Side-chain changes in a minibinder against a CinA C-terminal domain-containing protein

Target, a CinA C-terminal domain-containing protein from Gammaproteobacteria (possibly one domain of it): MTETLSDLALQLSVELEKQSLTMATAESCTGGWVSQVLTAVPGSSGWFEGGIVSYSNAMKHRLLDVSEELLSTYGAVSQPVAEQMARGVARKLGVQASIAISGIAGPGGGTVDKPVGTVHIAWYRRGKTFSEAFLFTGDRQQVREQSVRVALSELIRLLQ

Starting binder, 89 residues: SLEELRAKVERGRASVRLMRENLFPSYNNDDPKHKEVIEAMEAGDYKKARELLENMGDEYAYLIEKLERIKKLAEELKELEKELAEAEQ

Here is the predicted structure of the unmutated complex.
Amino acid sequence: MTETLSDLALQLSVELEKQSLTMATAESCTGGWVSQVLTAVPGSSGWFEGGIVSYSNAMKHRLLDVSEELLSTYGAVSQPVAEQMARGVARKLGVQASIAISGIAGPGGGTVDKPVGTVHIAWYRRGKTFSEAFLFTGDRQQVREQSVRVALSELIRLLQ
Amino acid sequence: SLEELRAKVERGRASVRLMRENLFPSYNNDDPKHKEVIEAMEAGDYKKARELLENMGDEYAYLIEKLERIKKLAEELKELEKELAEAEQ
């Protein structure tokens, strides 16, 4: 049975509160959707510090300290960039956990090597960075929703 | 349709390649043992890939589940490629 985004956010809040951790988000293709889901939980100001929507390469560099060389070499939708986004937002906002998402939600913007649906997600937790690449199916909204779902469910697993 | 089957195969190939290439976090990419695991997966030898990963220590244990997902996708892709080859003759 597939849990709702609201159920996942509530589960995540329990883990963060139990461990006295705070978190932040760095979103690109999801446009703030992770943050919206998290802040819908009553009491989220106790564990959610904030989020940065970095939609351009310039903003990824300026706001999150993503390397211009990595952006140039691998592109914004890449594992090393997503990893730097997760570390960058955690450092800038002073939190112990973070989620970063960079991807191609479509309908355009895909290439042979990075087709529409390519999403890189990274997590930061207490000095360690984790990451995973996905090729999600569906339209723009479905790619974004799957990204939010996986981002939340995997952070829960990493905290347990 | 044949066009739909070709598209499924193309997306399956992209998915497997994407997950193989990004199995390890970027900050660990210097270790030649990571390369051995990726090469084993590329050769289709998931038993060897798993054994190599298991021998790398507890800090990599969390990647076993990801490796098994990649294996499953690769097996599904093989079946789709077989279907396509039969359909194209």
């Amino acid at each position: 049975m597939t849990e709702t985004l609201s159920d996942l956010a509530l589960q995540l809040s329990v883990e963060l509160e139990k461990q006295s951790l705070t978190m932040a988000t760095a979103e690109s293709c999801t446009g703030g959707w992770v943050s919206q889901v998290l802040t819908a939980v009553p009491g989220s100001s106790g564990w959610f510090e904030g989020g940065i929507v970095s939609y351009s390469n310039a903003m990824k560099h300026r706001l999150l300290d993503v390397s211009e060389e990595l952006l140039s070499t691998y592109g914004a939708v890449s594992q090393p960039v997503a990893e730097q986004m997760a570390r960058g937002v955690a450092r800038k906002l002073g939190v112990q956990a973070s989620i970063a998402i960079s991807g191609i939600a479509g309908p355009g913007g895909g290439t042979v090597d990075k087709p529409v649906g390519t999403v890189h997600i990274a997590w930061y937790r207490r000095g360690k960075t984790f990451s995973e690449a996905f090729l999600f199916t569906g339209d723009r909204q479905q790619v974004r929703e799957q990204s939010v779902r996986v981002a939340l469910s995997e952070l829960i697993r990493l905290l347990q | 349709s044949l066009e739909e089957l070709r598209a499924k195969v193309e997306r399956g190939r992209a998915s497997v390649r994407l997950m193989r290439e990004n199995l390890f976090p970027s900050y660990n990419n210097d270790d030649p043992k990571h390369k051995e695991v990726i090469e084993a997966m590329e050769a289709g030898d998931y038993k060897k890939a798993r054994e190599l990963l298991e021998n790398m220590g507890d800090e990599y244990a969390y990647l076993i589940e990801k490796l098994e997902r990649i294996k499953k996708l690769a097996e599904e892709l093989k079946e789709l490629e077989k279907e396509l080859a039969e359909a194209e003759q």

The site spanned a set of target strands and the helices and loops around them. All structures and effects described here came from computation, and none was measured by experiment. Binder residues named below lie at positions up to 69, and target residues from 79 onward.

In helix 1 of the starting binder, Arg11 hydrogen-bonded to the target backbone at Val116 and Phe136 and, with Ser15, packed against Leu135. Leu18 rested on Thr118, Ala133 and Phe134. Asn22 and the loop residues Phe24 and Ser26 formed hydrogen bonds at a target helix carrying Gln79, Pro80 and Glu83. In binder helix 4, Tyr62 lay against target Phe130, Lys66 bonded to the Ser131 backbone, and Glu65 and Arg69 formed salt bridges with Arg157 and Glu132, respectively. Each round was compared with the reference, the best design up to that point.

Round 1. With Pro25→Tyr + Arg69→His, recognition of the target was predicted to deteriorate sharply. Binder Pro25 had only grazed target Gln79 and Glu83, whereas Arg69 had paired with Glu132, despite lying near the like-charged Arg157. Histidine is shorter and mostly neutral, so it would be a poor substitute in that salt bridge. The variant could not be placed reliably on the target, and the effects of the two changes could not be separated.

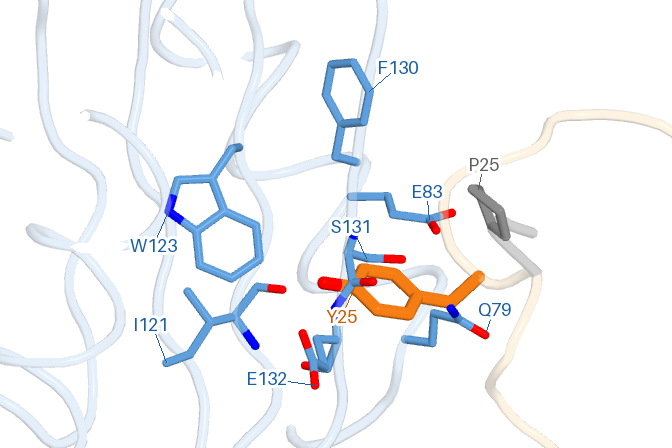
Pro25→Tyr, overlaid on the earlier design's pose near target Gln79, Glu83 and Phe130, with the old side chain gray, the new one orange and target residues blue. The close-ups each come from a single predicted structure, whose polar contacts are dashed; the text goes by what most predictions agree on, which may be fewer bonds.

Round 2. Here Arg69→Phe was examined. Predicted binding was greatly diminished by it, and no dependable pose emerged. An uncharged aromatic ring cannot form a salt bridge with target Glu132. Because this change stood alone, it suggested that the ion pair was worth more than any relief from repulsion by Arg157.

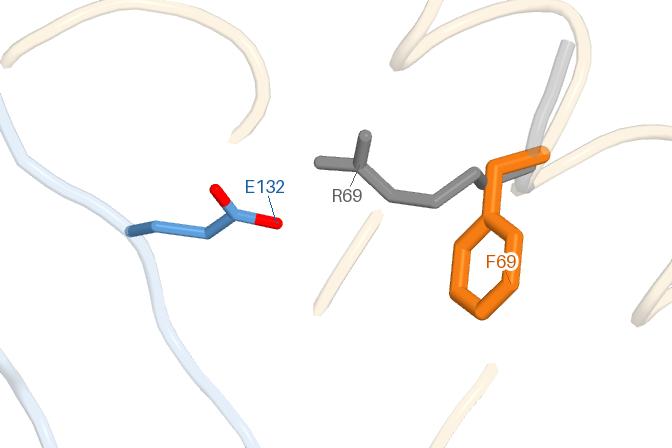
Arg69→Phe, overlaid on the earlier design's pose beside target Glu132.

Round 3. Relative to the reference, Asn22→Ser was predicted to be beneficial for binding. Asparagine had packed on target Gln79 and Ala133 and bonded to Gln79 through its own backbone. Serine still lay against Gln79, but its hydrogen bond went to the Ala133 backbone. Along helix 1, Ala14 met target Pro115 and Arg17 bonded to the Asp113 backbone, while Leu18 left Ala133 and Phe134. The smaller polar side chain may have let the helix settle into a better position. The variant became the reference.

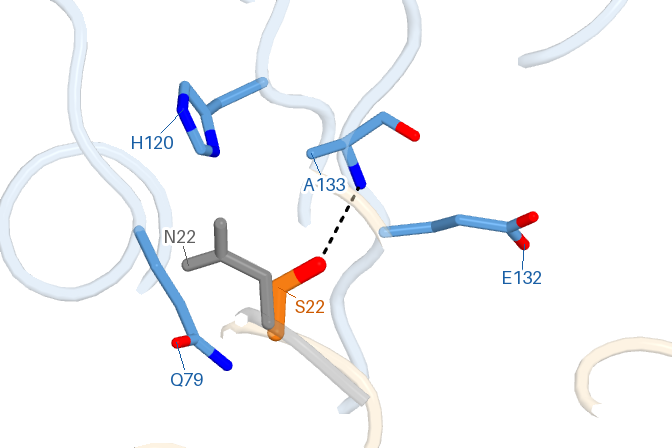
Asn22→Ser, with target Gln79, His120, Glu132 and Ala133.

Round 4. Ser15→Ala + Met19→Lys appeared to help predicted binding. Binder Met19 had made only marginal contact with target Glu132 and Ala133, whereas lysine formed a salt bridge with the former and a hydrogen bond to the backbone of the latter. Ala15 packed on Leu135 as serine had, offering a nonpolar surface and a stronger preference for helix. The new lysine contacts were the more visible explanation, although neither change was tested alone. Both were carried forward.

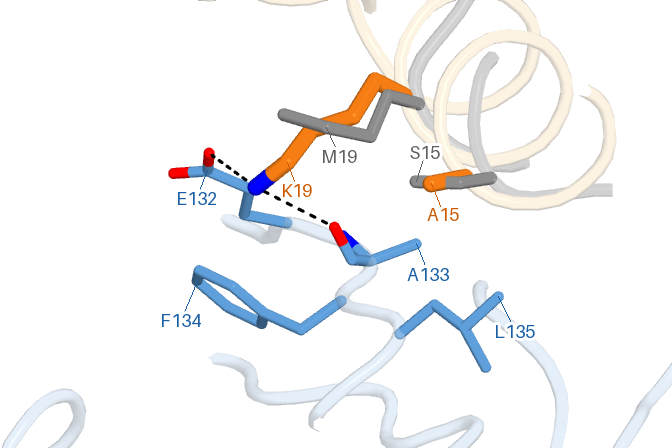
Ser15→Ala + Met19→Lys, with target Glu132, Ala133, Phe134 and Leu135.

Round 5. Ser26→Leu + Tyr62→Leu was compared with the reference and predicted to be far worse. Leu26 kept the packing on target Gln79 and Pro80 and the backbone bond to Glu83, but lost the serine hydroxyl's bond to that glutamate. Leu62 still touched Phe130, though without an aromatic ring. New packing of binder Pro25 on Thr129 and Glu65 on Arg157 did not compensate. A nonpolar group beside a carboxylate, the missing ring, or both could have been responsible.

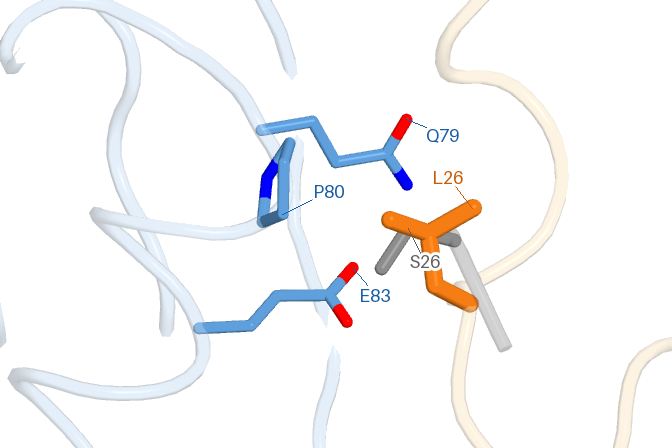
Ser26→Leu, with target Gln79, Pro80 and Glu83.

Round 6. The binder bearing Ser26→Gly + Lys66→Arg was predicted to engage the target about as tightly as the reference did. Gly26 retained only the backbone bond to target Glu83. Arg66 preserved the lysine's contacts with Ser131 and Glu132 and added a salt bridge to Glu132, while binder Lys19 and Ser22 gained packing on Ala133. Gains and losses may have cancelled, or both may have been small. The reference was unchanged.

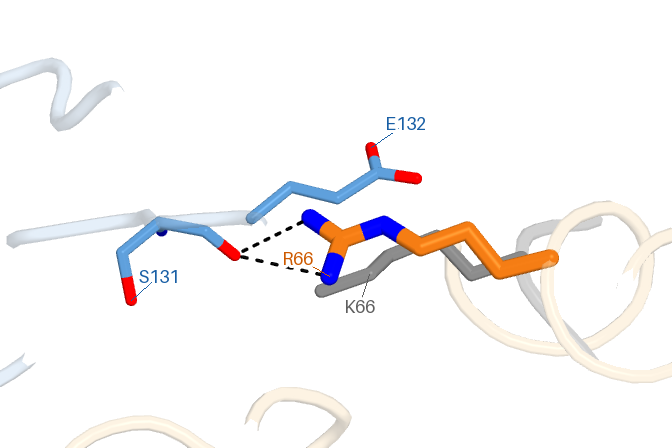
Lys66→Arg, with target Ser131 and Glu132.

Round 7. Were Lys66→Tyr + Arg69→Gln made, recognition of the target would be expected to deteriorate severely. No reliable pose was obtained. Lys66 had bonded to the target's Ser131 backbone and lain against Glu132, the salt-bridge partner of Arg69. The pair of changes stripped positive charge from the face of helix 4 that met this glutamate, a plausible cause in light of round 2.

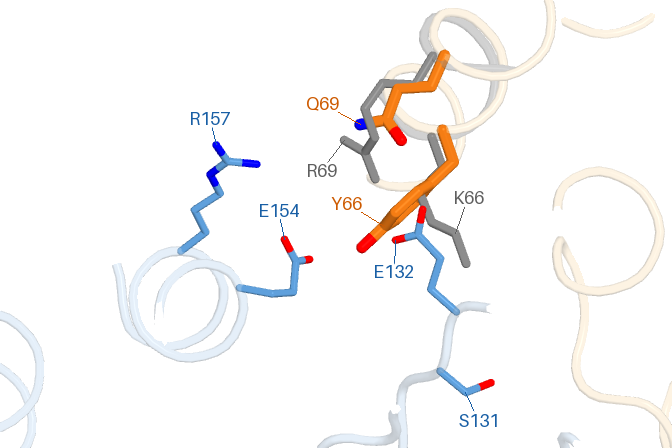
Lys66→Tyr + Arg69→Gln, overlaid on the earlier design's pose near target Ser131, Glu132, Glu154 and Arg157.

Round 8. This round examined Tyr27→Asp + Leu63→Gln. Predicted binding was enhanced by the pair. Neither position made steady contact with the target before or after, so direct contacts did not explain the result. Elsewhere, binder Tyr62 gained a hydrogen bond to the Ser131 backbone and packing on Leu158, and Arg69 gained a salt bridge with Glu154. One or both changes may have adjusted how helix 4 sat against the target. Both entered the reference.

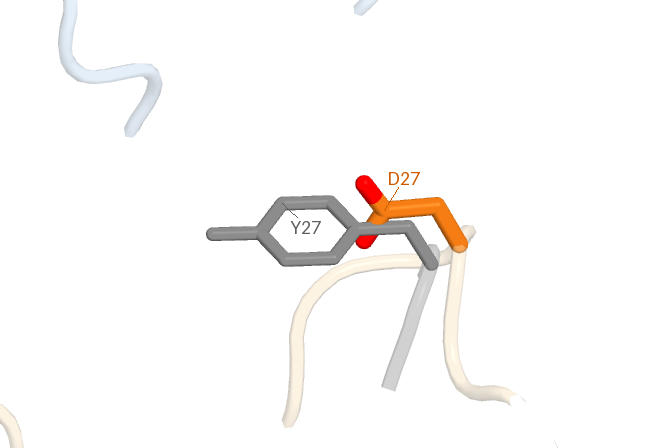
Tyr27→Asp, with no target residue close enough to be drawn.

Round 9. Pro25→Asn was likely neutral for binding, as modelled against the reference. In place of the proline's glancing contact with target Gln79 and Glu83, asparagine formed a hydrogen bond to the Thr129 backbone. The bond brought no clear benefit, perhaps because it was offset by the loss of proline's rigidity in the loop. Pro25 was retained.

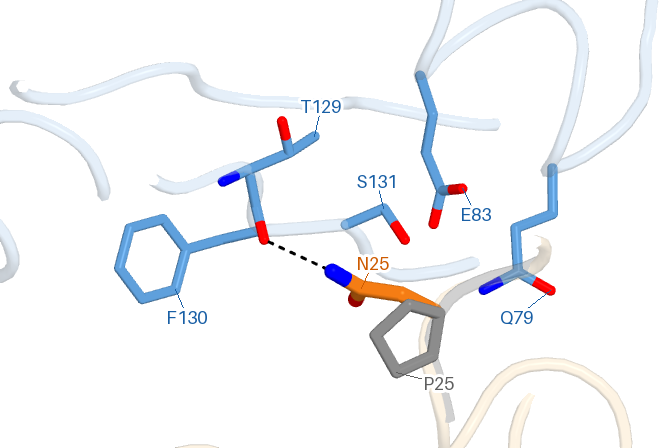
Pro25→Asn, with target Gln79, Glu83, Thr129, Phe130 and Ser131.

Round 10. Ala15→Leu + Lys66→Pro appeared to hurt predicted binding badly. Leu15 packed on target Leu135 just as alanine had, while Pro66 gave up the lysine's contacts with Ser131 and Glu132. Binder Tyr62 also lost its bond to Ser131, and Arg69 moved away from Glu154 and Arg157. Proline lacks the backbone NH that a helix uses, so distortion of helix 4 would fit these losses, although a cost from Leu15 could not be excluded.

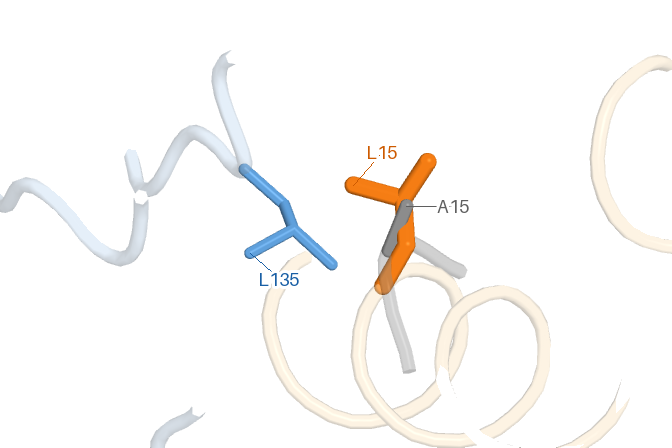
Ala15→Leu, with target Leu135.

Round 11. Set against the reference, Arg11→Phe + Lys19→Gln was predicted to be much worse. Phe11 packed on target Leu135 and Thr137, but could not donate the arginine's hydrogen bonds to the backbone at Val116 and Phe136. Gln19 kept the bond to Ala133 and, being neutral, lost the salt bridge with Glu132. Binder Ser22 also parted from Gln79, and Arg69 from Glu154. Added nonpolar contact apparently could not replace the polar anchors of helix 1.

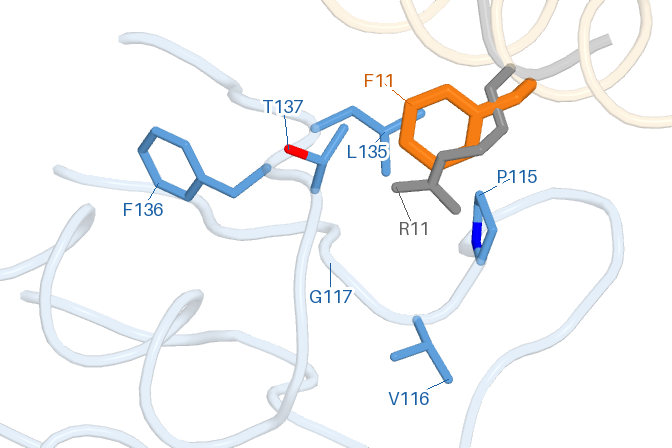
Arg11→Phe, with target Val116, Leu135, Phe136 and Thr137 among the residues drawn.

Round 12. The binder carrying Glu21→Leu + Lys66→Arg was predicted to engage the target less tightly than the reference did. Position 21 remained on the fringe of target Gln79, and Arg66 again added a salt bridge with Glu132. Helix 1 seemed to shift: Arg17 left Asp113, Leu18 met Ala133, and Ser22 traded its backbone bond to Gln79 for contacts with Glu132 and Ala133. Arg66 had been part of a neutral pair in round 6, which cast some suspicion on Leu21, but the partner change and the reference both differed.

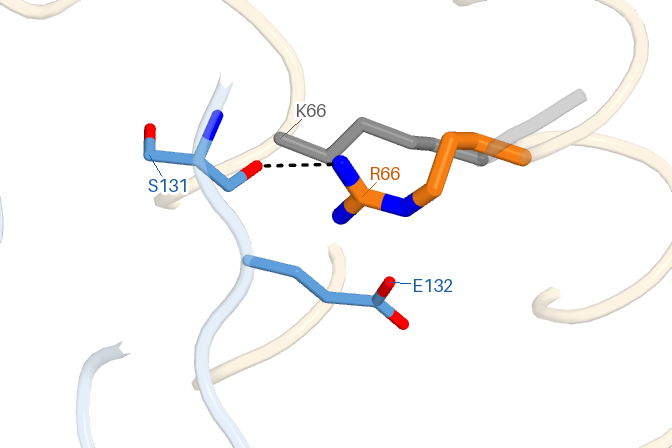
Lys66→Arg, with target Ser131 and Glu132.

Round 13. With Ser22→Lys + Ser26→Asp, recognition of the target was expected to deteriorate markedly, and the modelled pose was uncertain. In the reference, binder Ser22 now packed on target Gln79 and bonded to it through the backbone, while Ser26 bonded to Glu83. Lysine may have been too long for the space beside Gln79, and aspartate would have set one negative charge next to another. Either could account for the result.

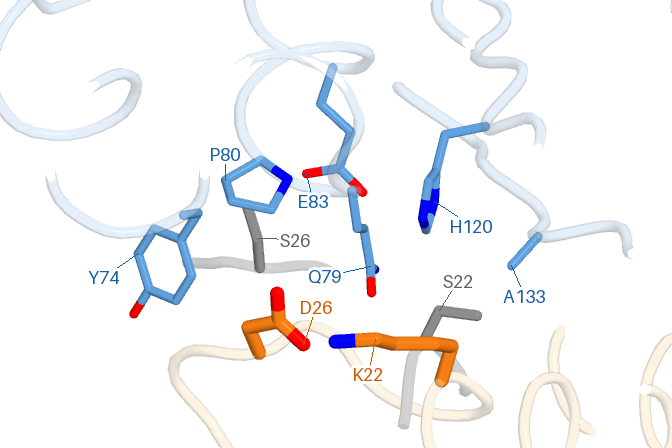
Ser22→Lys + Ser26→Asp, with target Gln79, Pro80, Glu83 and Ala133 among the residues drawn.

Round 14. Here Ser22→Gly + Lys66→Gly was examined. Predicted binding was strongly diminished, and the variant had no well-defined position on the target. The changes removed the side chains that had lain against target Gln79 and Glu132, along with the lysine's bond to Ser131. Glycine also favors helices poorly, so helices 1 and 4 may both have been loosened.

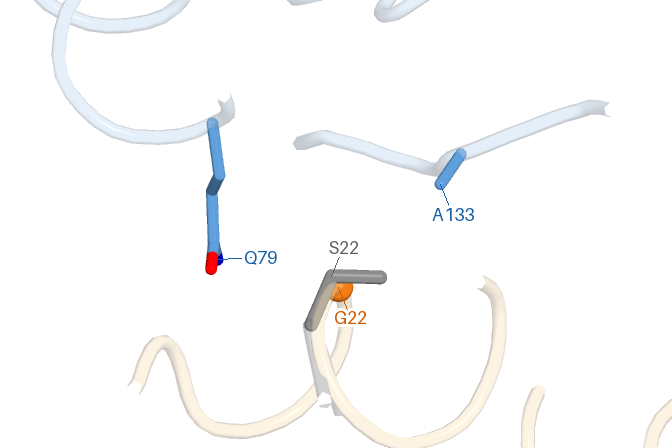
Ser22→Gly, overlaid on the earlier design's pose near target Gln79 and Ala133.

Round 15. Relative to the reference, Ser22→Ile + Glu65→Lys was predicted to be highly detrimental to binding. Ile22 packed more widely, on target Gln79, Glu132 and Ala133, but lost the backbone bond to Gln79. The charge reversal at binder position 65 abolished the salt bridge with Arg157 and left no steady contact, and Lys66 no longer packed on Glu132. Repulsion from Arg157 and a branched nonpolar residue in a largely polar spot were both plausible causes.

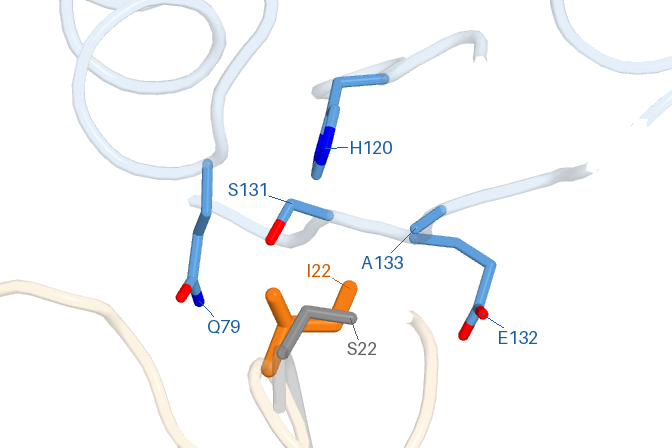
Ser22→Ile, with target Gln79, His120, Ser131, Glu132 and Ala133.

Round 16. Ser26→Pro + Arg69→Lys seemed to hurt predicted binding. Pro26, having neither a hydroxyl nor a backbone NH, lost its bonds to target Glu83 and touched only Pro80. Lys69 held the salt bridge with Glu132 but not that with Glu154. Binder Ser22 and Lys66 also lost packing on Gln79 and Glu132, respectively. The decline was milder than with His, Phe or Gln at position 69, consistent with a need for positive charge there.

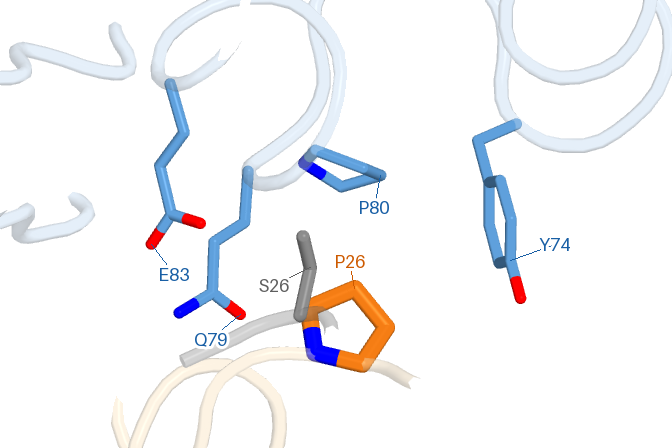
Ser26→Pro, with target Tyr74, Gln79, Pro80 and Glu83.

Round 17. Phe24→Arg + Tyr62→Phe was predicted to be worse than the reference. Arg24 kept the backbone bond to target Gln79, which requires no particular side chain. Phe62 packed on Trp123, Ser131 and Glu154 as well as Phe130 and Leu158, but lacked the hydroxyl that had bonded to the Ser131 backbone. Binder Ser22 also left Gln79, and Ser26 lost its backbone bond to Glu83. The missing hydroxyl, a disturbed loop, or both may have outweighed the broader packing.

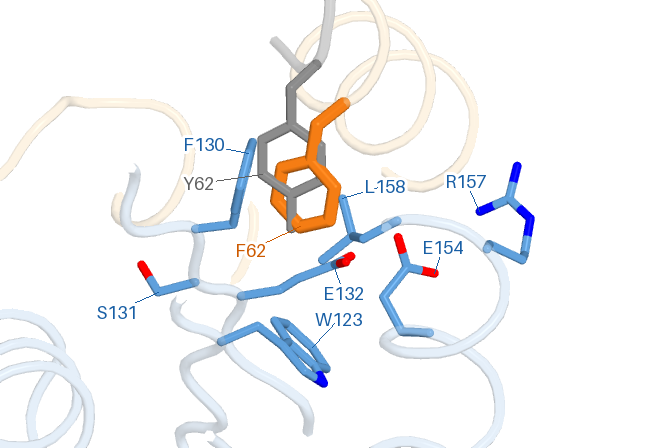
Tyr62→Phe, with target Trp123, Phe130, Ser131, Glu154 and Leu158 among the residues drawn.

Round 18. The binder bearing Ala15→Met + Glu21→Ser was predicted to hold the target less tightly than the reference did. Met15 packed on target Leu135 without finding a new partner, and position 21 still only brushed Gln79. The one contact lost was the distant salt bridge between binder Arg69 and Glu154, so the local contacts offered little explanation.

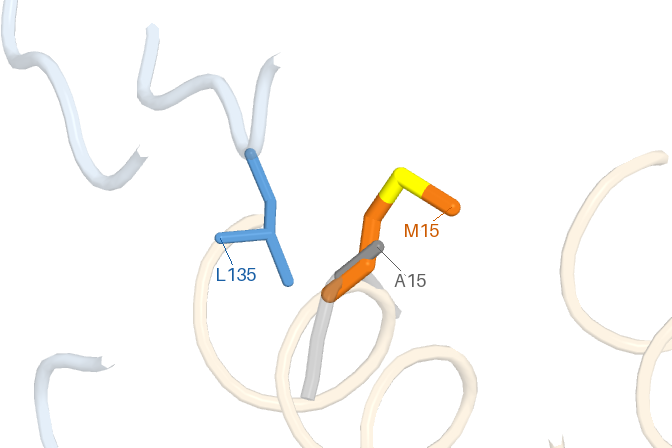
Ala15→Met, with target Leu135.

The best design overall was that of round 8, carrying Ser15→Ala + Met19→Lys + Asn22→Ser + Tyr27→Asp + Leu63→Gln. It was predicted to bind far better than the starting design, with a confidently modelled interface.

Final binder: SLEELRAKVERGRAAVRLKRESLFPSDNNDDPKHKEVIEAMEAGDYKKARELLENMGDEYAYQIEKLERIKKLAEELKELEKELAEAEQ

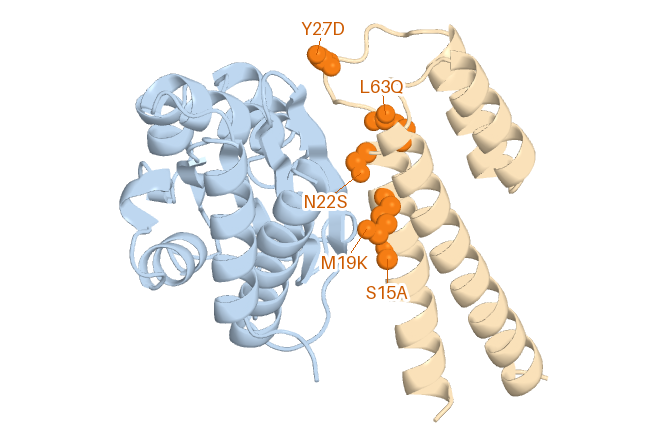
The whole final complex, with the target pale blue, the binder pale orange and the side chains that differ from the start as orange spheres.

The predictions favored a binder that surrounded target Glu132 with long, positively charged side chains, namely Lys19, Lys66 and Arg69, the last also reaching Glu154. Arginine was a possible alternative at position 66, without clear benefit. An acidic residue at position 65 complemented target Arg157. Exposed target backbone was served by hydrogen-bond donors: Arg11 for Val116 and Phe136, Arg17 for Asp113, Lys19 for Ala133, and Tyr62 and Lys66 for Ser131. Tyrosine suited position 62 by combining that bond with aromatic packing on Phe130 and Leu158.

Small residues were favored at the remaining close contacts, with alanine at position 15 against target Leu135, serine at 22 against Gln79, and serine at 26, whose backbone and hydroxyl both bonded to Glu83. Leu18 supplied packing on Thr118, and the Phe24 backbone a further bond to Gln79. The polar pair Asp27 and Gln63 appeared to help indirectly.

The predictions argued against removing the charge at position 69, reversing it at 65, placing proline or glycine within the contacting helices, using bulky residues at 15 or 22, putting leucine, proline or an acid at 26, and trading hydrogen bonds for nonpolar contact. Most of these cautions rested on paired changes. The firmest single-position evidence favored serine over asparagine at 22 and arginine over phenylalanine at 69.